Client: The target is an SCP2 domain-containing protein from Cytophagales: MTWIDDIRRVYGEYFKDAFDKLGLKKYEEMDGPGMGALVKFKNDSFRLQIINDKGLLEMDISPSHGDEQFRGIEMFNSFLQLGTNNKLSELERKIILGTRLDYAGQANFLLANADRLKYLLDNKNYKDTLKRIDALGQERLRFQFK

The starting antibody Fv is: VH: QVQLQESGPGLVAPSQSLSITCTVSGFSLTDYDINWVRQPPGKGLEWLGMIWFDGGTEYNSALKSRLSISKDNSKSQVFLKMNSLHTDDTARYYCARQLSNILLYWGQGTTLTVSS VL: DIVLTQSPASLSASVGETVTITCRASGNINGQLAWYQQKQGKSPQLLVYSASNLLDGVPSRFSGSGSGTQYSLKINSLQPEDFGSYYCQHGSSYTFTFGGGTKLEIK

The predicted pose of the binder on its target:
């Protein structure tokens, strides 16, 4: 069982139906012995990658044009929760920034937010969106999660 | 200060209907999702259902046919309604405010006894 | 739907002991698991979220761990205030479920 086989299994079980609905098509695949594996998908709105880092699978999202600029799906989830409610306490922000999504949750996030992601990552908005995602990433690091 | 408080009839007869009210303060129901959880005496927690900020609902599949959750945003109230009550529905009923995938703020709970 | 199987159902221990409570998920939940403490007559209180993140204000003798389908809550050096019931919980955007609970009693 290789690192790429794990990605293909998880994709088939959790992501295939959602990716088909969203028109996401594979465009790159890499399997590096001892290093991990990745598979990349895209549609007209955004790119996705699934990385297997030695048994830990992560999903990242990038704008569909220009250089690839991937950020974790969980950071986009945090961004959407925090961007609509500036009344959240420091404790509540910490909980949101520390929250994980299971694979079904990741698939559901993409289906529920595809139009919002299209807007946030379009040619006009993506630079500001990624800058704000990176600022949240720095805030997340400040909380020192394990 | 976030607060949730449940109120209900206390005692009801079998086959009748229940309405429990969750009154919230310190936040708006248009910004947060509310969950209902019950706990029979001496037993564990059972999730009943939720109402999203926009009024959508989801229910525990085993209880879905008997449950209805609604809210009145202007009164800061969430309502749990349950029909066709059984003695097994005797429990403490909680409302809780969802944050992300967890229940951070809980009410004190209110006890419902279903008895003839 | 995810089913959480919590063990043991009850546990007796002395002050100063270290205990571990486990929670097994019926499918991979990718660390999306929380732990709650419930003292008798009180509402549940969050202790741990996302498997291992300790809520601010919870004593450091509590710790959560696990991945995939297997998760644990560990309590080092038990104190009198730690006795009560413990529940694991998994939540998605549209369903929540709890483990059956563990009653921790003083020996």

Where do they meet?

Consultant: Around a target helix carrying Leu91, Glu92 and Ile95, and the following loop, Thr99 to Asp102. Antibody residues take H: or L: for heavy or light chain, numbered sequentially along each; target residues have no prefix. All structures and binding effects here come from computed models, not measurements.

Client: What about H:Leu99 to Asp, H:Leu104 to Ala and L:Gln32 to Ala?

Consultant: Both leucines rest on Ile95, and H:Leu99 also meets Glu92 and Ile96. L:Gln32 lies along Arg100 to Asp102, hydrogen-bonding to the backbone. This design ranks lower than the start, which remains the incumbent. No reliable pose emerges. Lost hydrophobic cover or repulsion from Glu92 could contribute, but the replacements cannot be separated.

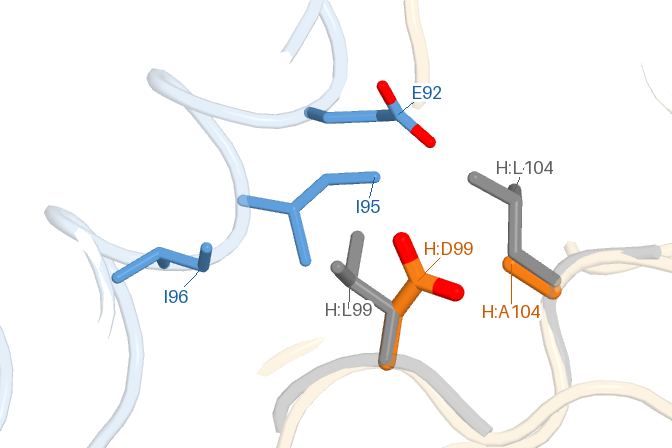
H:Leu99 to Asp and H:Leu104 to Ala, overlaid on the earlier pose, with old side chains gray, new ones orange, and target Glu92, Ile95 and Ile96 blue. In every panel, a dashed line is a polar contact in that particular model; a bond that most other predictions lack is treated as absent in the text.

Client: And L:Ser93 to Asp?

Consultant: The serine has no lasting contact. Predicted binding is about level, so the incumbent stays. The aspartate only grazes Asn108, while L:Asn28 gains a hydrogen bond to Tyr103.

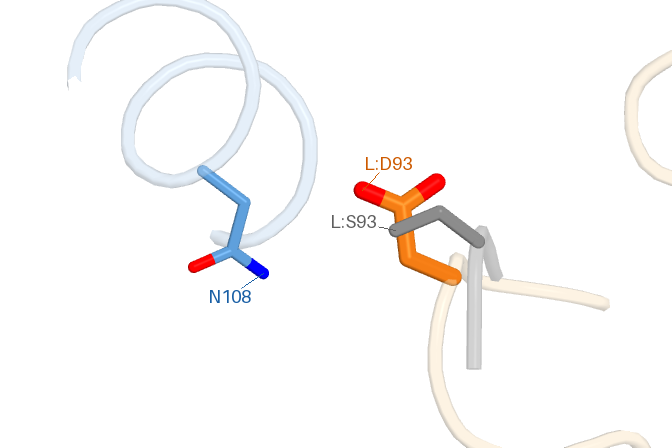
L:Ser93 to Asp, beside Asn108.

Client: L:Tyr49 to Val?

Consultant: This framework tyrosine lies against Ile95, Gly98 and Phe145. Replacing it is expected to reduce affinity. The new pose is uncertain, but valine is probably too short to span that patch.

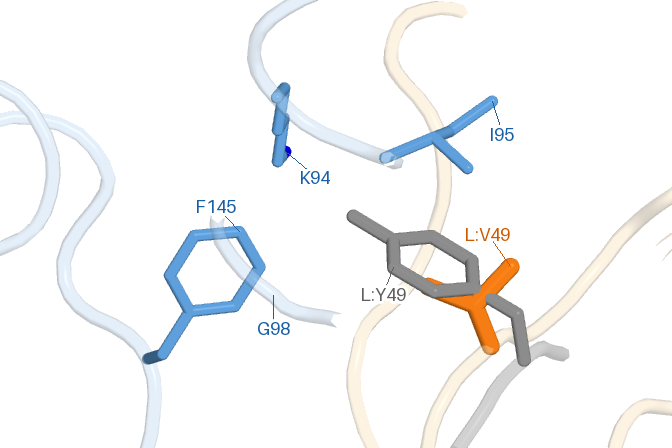
L:Tyr49 to Val, with Lys94, Ile95, Gly98 and Phe145.

Client: L:His90 to Val?

Consultant: The histidine, in CDR-L3, hydrogen-bonds to Asp102. The design comes out far behind in the prediction. It has no dependable pose, though valine's inability to donate that bond is a plausible cause.

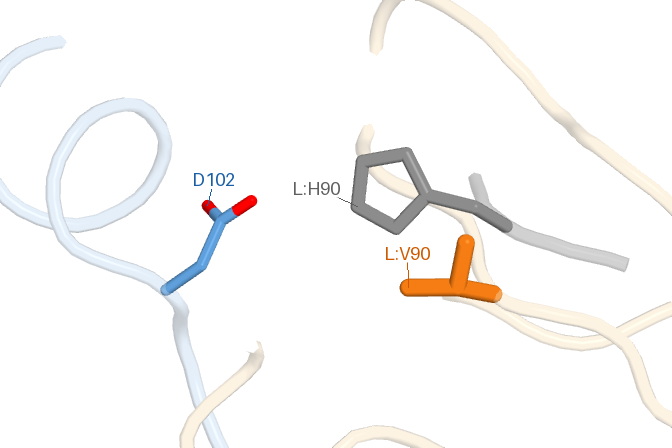
L:His90 to Val, beside Asp102.

Client: How about L:Gln32 to Ser, L:Ser93 to Asp and L:Tyr94 to Asn?

Consultant: L:Gln32 bonds to the Arg100 and Asp102 backbone, L:Ser93 is free, and L:Tyr94 bonds to Asn108. The combination is predicted to improve binding greatly and becomes the incumbent. L:Asp93 takes over the Asn108 bond as L:Asn94 lets go. L:Ser32 touches Arg100, and L:Asn30 gains hydrogen bonds to that arginine. The smaller serine may let CDR-L1 settle against the target loop, but no single replacement earns the credit; L:Asp93 alone changes little.

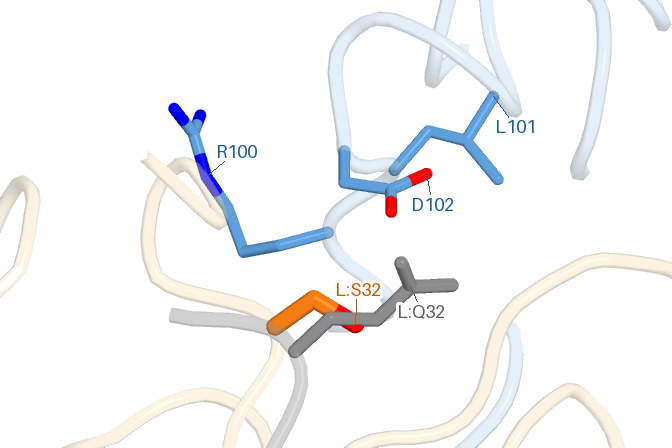
L:Gln32 to Ser, with Arg100, Leu101 and Asp102.

Client: L:Asn53 to Leu?

Consultant: In the incumbent, this asparagine just brushes Gly98. Leucine is expected to enhance affinity and is carried forward. It sits against Gly98 and Phe145, and L:Tyr49 also engages Phe145. A nonpolar side chain probably suits that aromatic surface better.

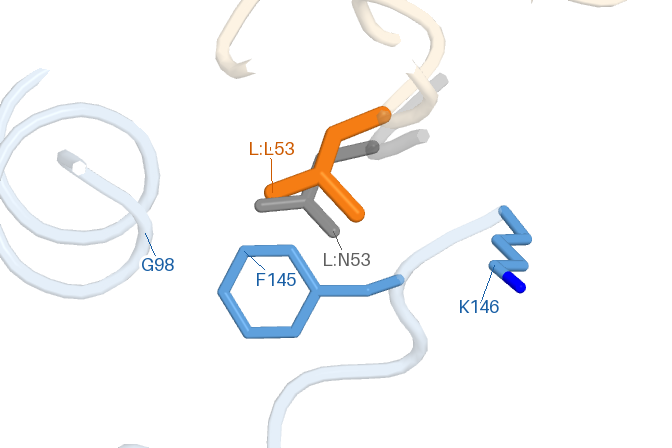
L:Asn53 to Leu, with Gly98, Phe145 and Lys146.

Client: L:Ser32 to Asn?

Consultant: The serine now skims Arg100 and Asp102. The ranking hardly moves, so serine stays. Asparagine hydrogen-bonds to Asp102, but L:His90 loses its packing there, perhaps an even trade.

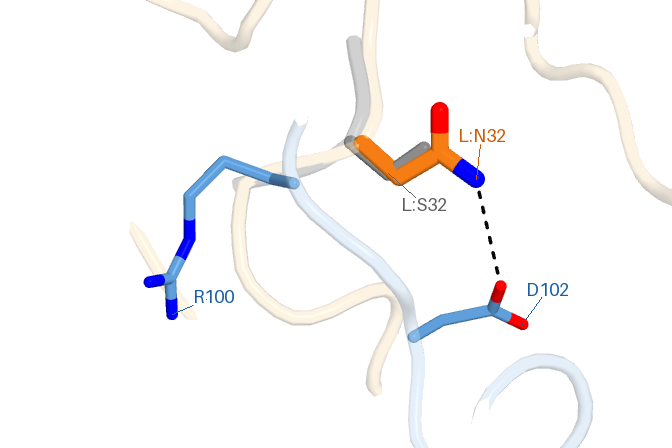
L:Ser32 to Asn, with Arg100 and Asp102.

Client: What of H:Tyr105 to Asp, L:Leu53 to Val and L:Ser92 to Arg?

Consultant: H:Tyr105 grazes Glu92, L:Leu53 covers Gly98 and Phe145, and L:Ser92 brushes Asp102. The prediction is roughly a tie, leaving the incumbent in place. L:Arg92 forms a salt bridge with Asp102, while L:Val53 leaves the Phe145 patch and H:Asp105 has no stable partner. Gains and losses may cancel.

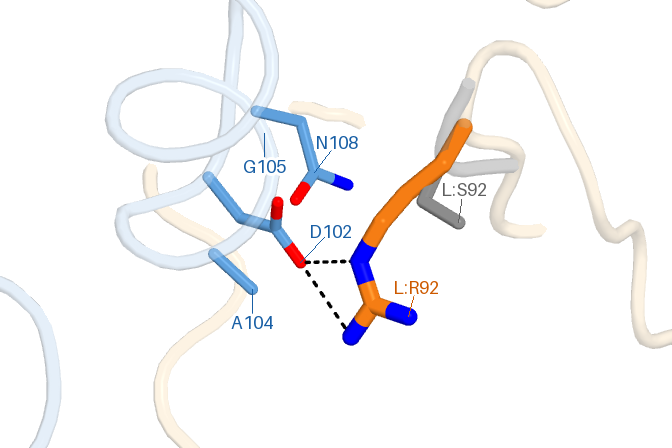
L:Ser92 to Arg, with Asp102, Ala104, Gly105 and Asn108.

Client: H:Asp31 to Trp, L:Ile29 to Phe and L:Ser32 to Asn?

Consultant: H:Asp31 has no regular partner; the other two lightly touch Asp102, and L:Ser32 also Arg100. This design is less likely to bind, by the model. The tryptophan reaches Thr84 and Asn85, while both light-chain replacements stay marginal. L:Tyr49 loses its packing against Phe145, and L:His90 against Asp102, which may outweigh the added contact.

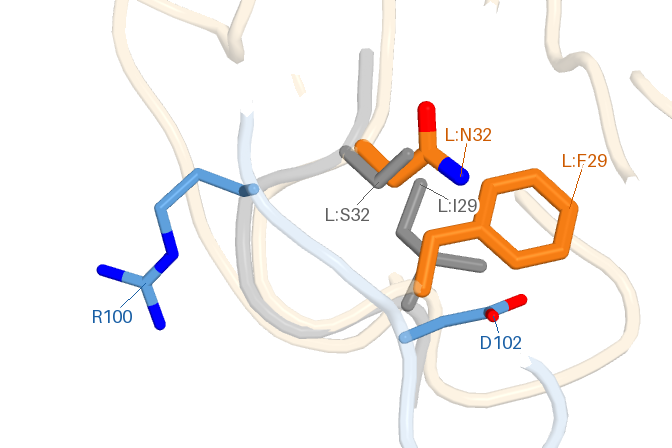
L:Ser32 to Asn and L:Ile29 to Phe, with Arg100 and Asp102.

Client: L:Leu55 to Met?

Consultant: The leucine rests on Leu91 and Ile95. Expected affinity is essentially unchanged, and leucine is retained. Methionine covers the same pair, suggesting that either hydrophobic shape serves.

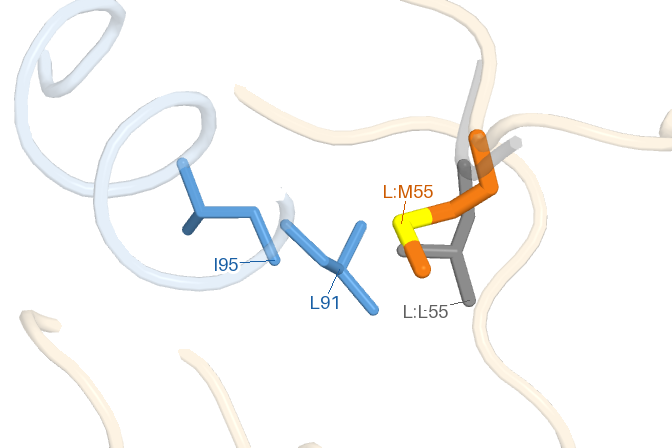
L:Leu55 to Met, with Leu91 and Ile95.

Client: H:Leu104 to Lys, L:Tyr49 to Val and L:Asp93 to Leu?

Consultant: The first two share Ile95, the tyrosine also spans Gly98 and Phe145, and L:Asp93 bonds to Asn108. The set is predicted to impair binding. L:Leu93 finds Leu101 and Phe109, but the lysine and valine scarcely reach Ile95. Uncovering that residue is a likely cost, consistent with L:Val49 ranking lower alone.

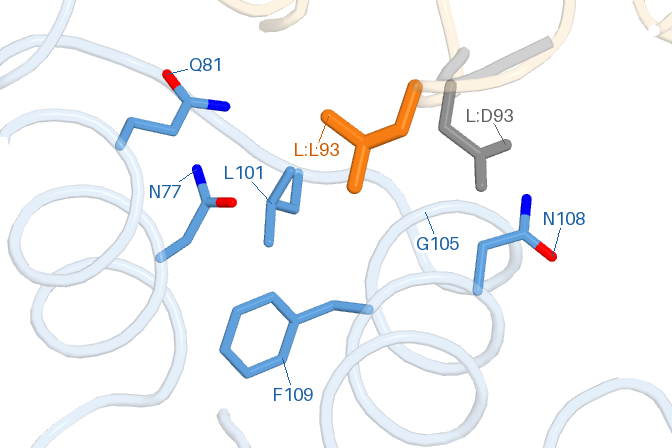
L:Asp93 to Leu, with Leu101, Asn108 and Phe109.

Client: H:Ser100 to Ala, H:Ile102 to Ala and L:Asp93 to Ser?

Consultant: H:Ser100 hydrogen-bonds to Thr99, H:Ile102 leans on Ile95, and L:Asp93 bonds to Asn108. The design ranks lower. Both bonds and the isoleucine's contact disappear, although H:Ala100 still touches Thr99. Any of these losses could matter.

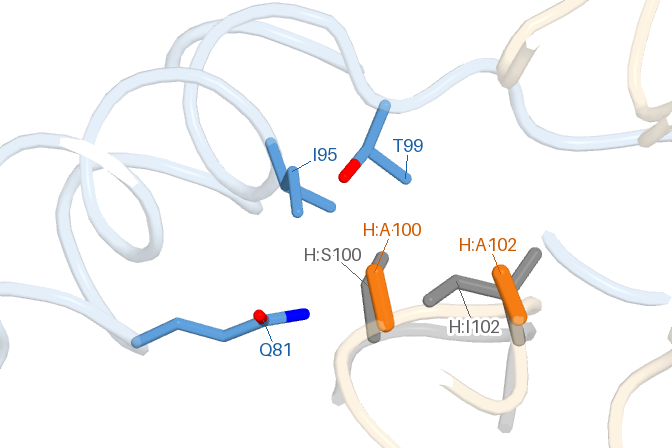
H:Ser100 to Ala and H:Ile102 to Ala, with Gln81, Ile95 and Thr99.

Client: L:Ser32 to Tyr?

Consultant: The serine makes only glancing contact with Arg100 and Asp102. Tyrosine is expected to reduce affinity sharply. It lies against Leu101, and L:Asn30 loses its hydrogen bonds to Arg100 and Leu101. The ring probably wedges the two loops apart, whereas the smaller asparagine fits.

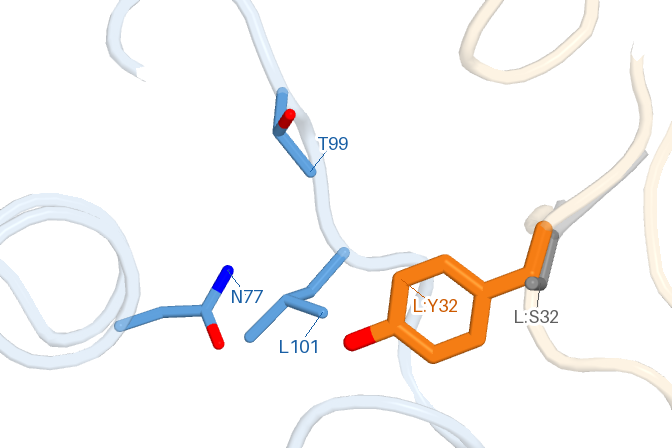
L:Ser32 to Tyr, with Asn77, Thr99 and Leu101, the old binder overlaid on the new pose.

Client: How about H:Asn101 to Gln, H:Tyr105 to Asn and L:Leu55 to Tyr?

Consultant: H:Asn101 bonds to the Arg100 backbone, H:Tyr105 skims Glu92, and L:Leu55 covers Leu91 and Ile95. This ranks alongside the incumbent without displacing it. L:Tyr55 keeps both contacts, H:Gln101 loses the bond, and H:Asn105 is unengaged. A new bond from H:Tyr32 to Glu92 may compensate.

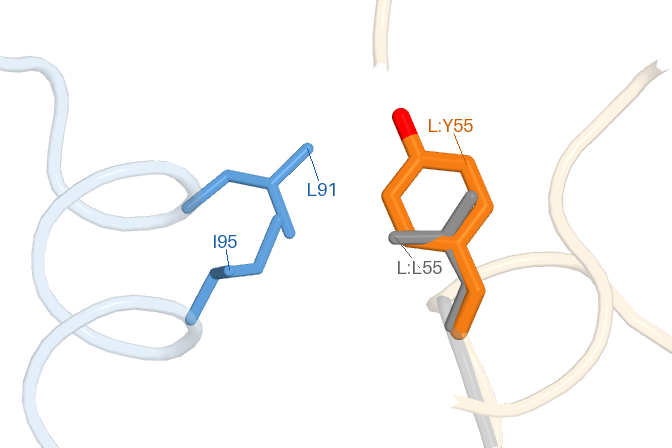
L:Leu55 to Tyr, with Leu91 and Ile95.

Client: L:Ser92 to His?

Consultant: The serine hardly reaches Asp102. Predicted binding holds steady, and the incumbent stands. Histidine's contact is just as faint, which probably explains the tie.

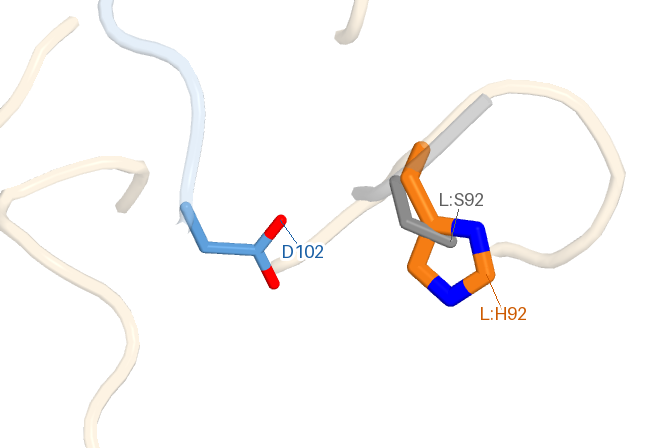
L:Ser92 to His, beside Asp102.

Client: H:Tyr32 to Phe, H:Ser100 to Ala and L:Asn30 to Gln?

Consultant: H:Tyr32 rests on Leu88, H:Ser100 bonds to Thr99, and L:Asn30 bonds to Arg100 and Leu101. The design comes out about even in the prediction and is not adopted. Phenylalanine keeps Leu88 and adds Asn85, alanine touches Thr99 without the bond, and glutamine bonds to Tyr103 instead. The original hydrogen bonds therefore seem replaceable, at least in this combination.

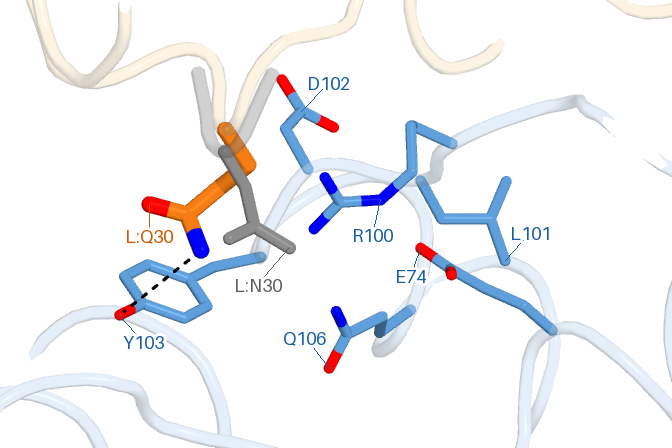
L:Asn30 to Gln, with Arg100, Leu101, Asp102 and Tyr103.

Client: Which design leads overall?

Consultant: The one combining L:Gln32 to Ser, L:Asn53 to Leu, L:Ser93 to Asp and L:Tyr94 to Asn, with the heavy chain unchanged. It ranks far higher than the start, and its interface is confidently predicted.

Its sequence is: VH: QVQLQESGPGLVAPSQSLSITCTVSGFSLTDYDINWVRQPPGKGLEWLGMIWFDGGTEYNSALKSRLSISKDNSKSQVFLKMNSLHTDDTARYYCARQLSNILLYWGQGTTLTVSS VL: DIVLTQSPASLSASVGETVTITCRASGNINGSLAWYQQKQGKSPQLLVYSASLLLDGVPSRFSGSGSGTQYSLKINSLQPEDFGSYYCQHGSDNTFTFGGGTKLEIK

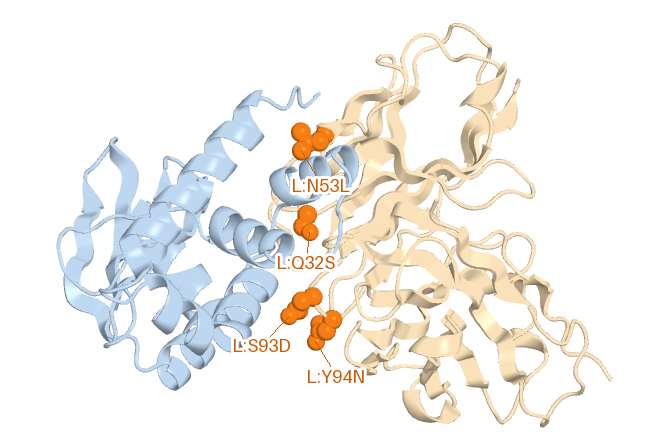
The final complex, target pale blue and binder pale orange, with side chains that differ from the start as orange spheres.

Client: What does this target want from a binder?

Consultant: The predictions favor hydrophobic cover over Ile95 and its neighbors, supplied by H:Leu99, H:Ile102, H:Leu104 and L:Leu55, where methionine also serves. Toward Gly98 and Phe145, they favor aromatic L:Tyr49 and nonpolar L:Leu53. Salt bridges flank the patch, H:Arg97 with Glu92 and L:Asp56 with Lys94, though no replacement tests them.

Along the target loop and beyond, they favor polar partners: L:His90 for Asp102, an amide such as L:Asn30, and a compact residue such as L:Ser32, accompanied by L:Asp93 for Asn108. L:Ser92 and H:Tyr105 appear tolerant, the latter judged only in combinations. The things to avoid are valine in place of L:Tyr49 or L:His90, a bulky ring in place of L:Ser32, and probably shortened or charged side chains over Ile95.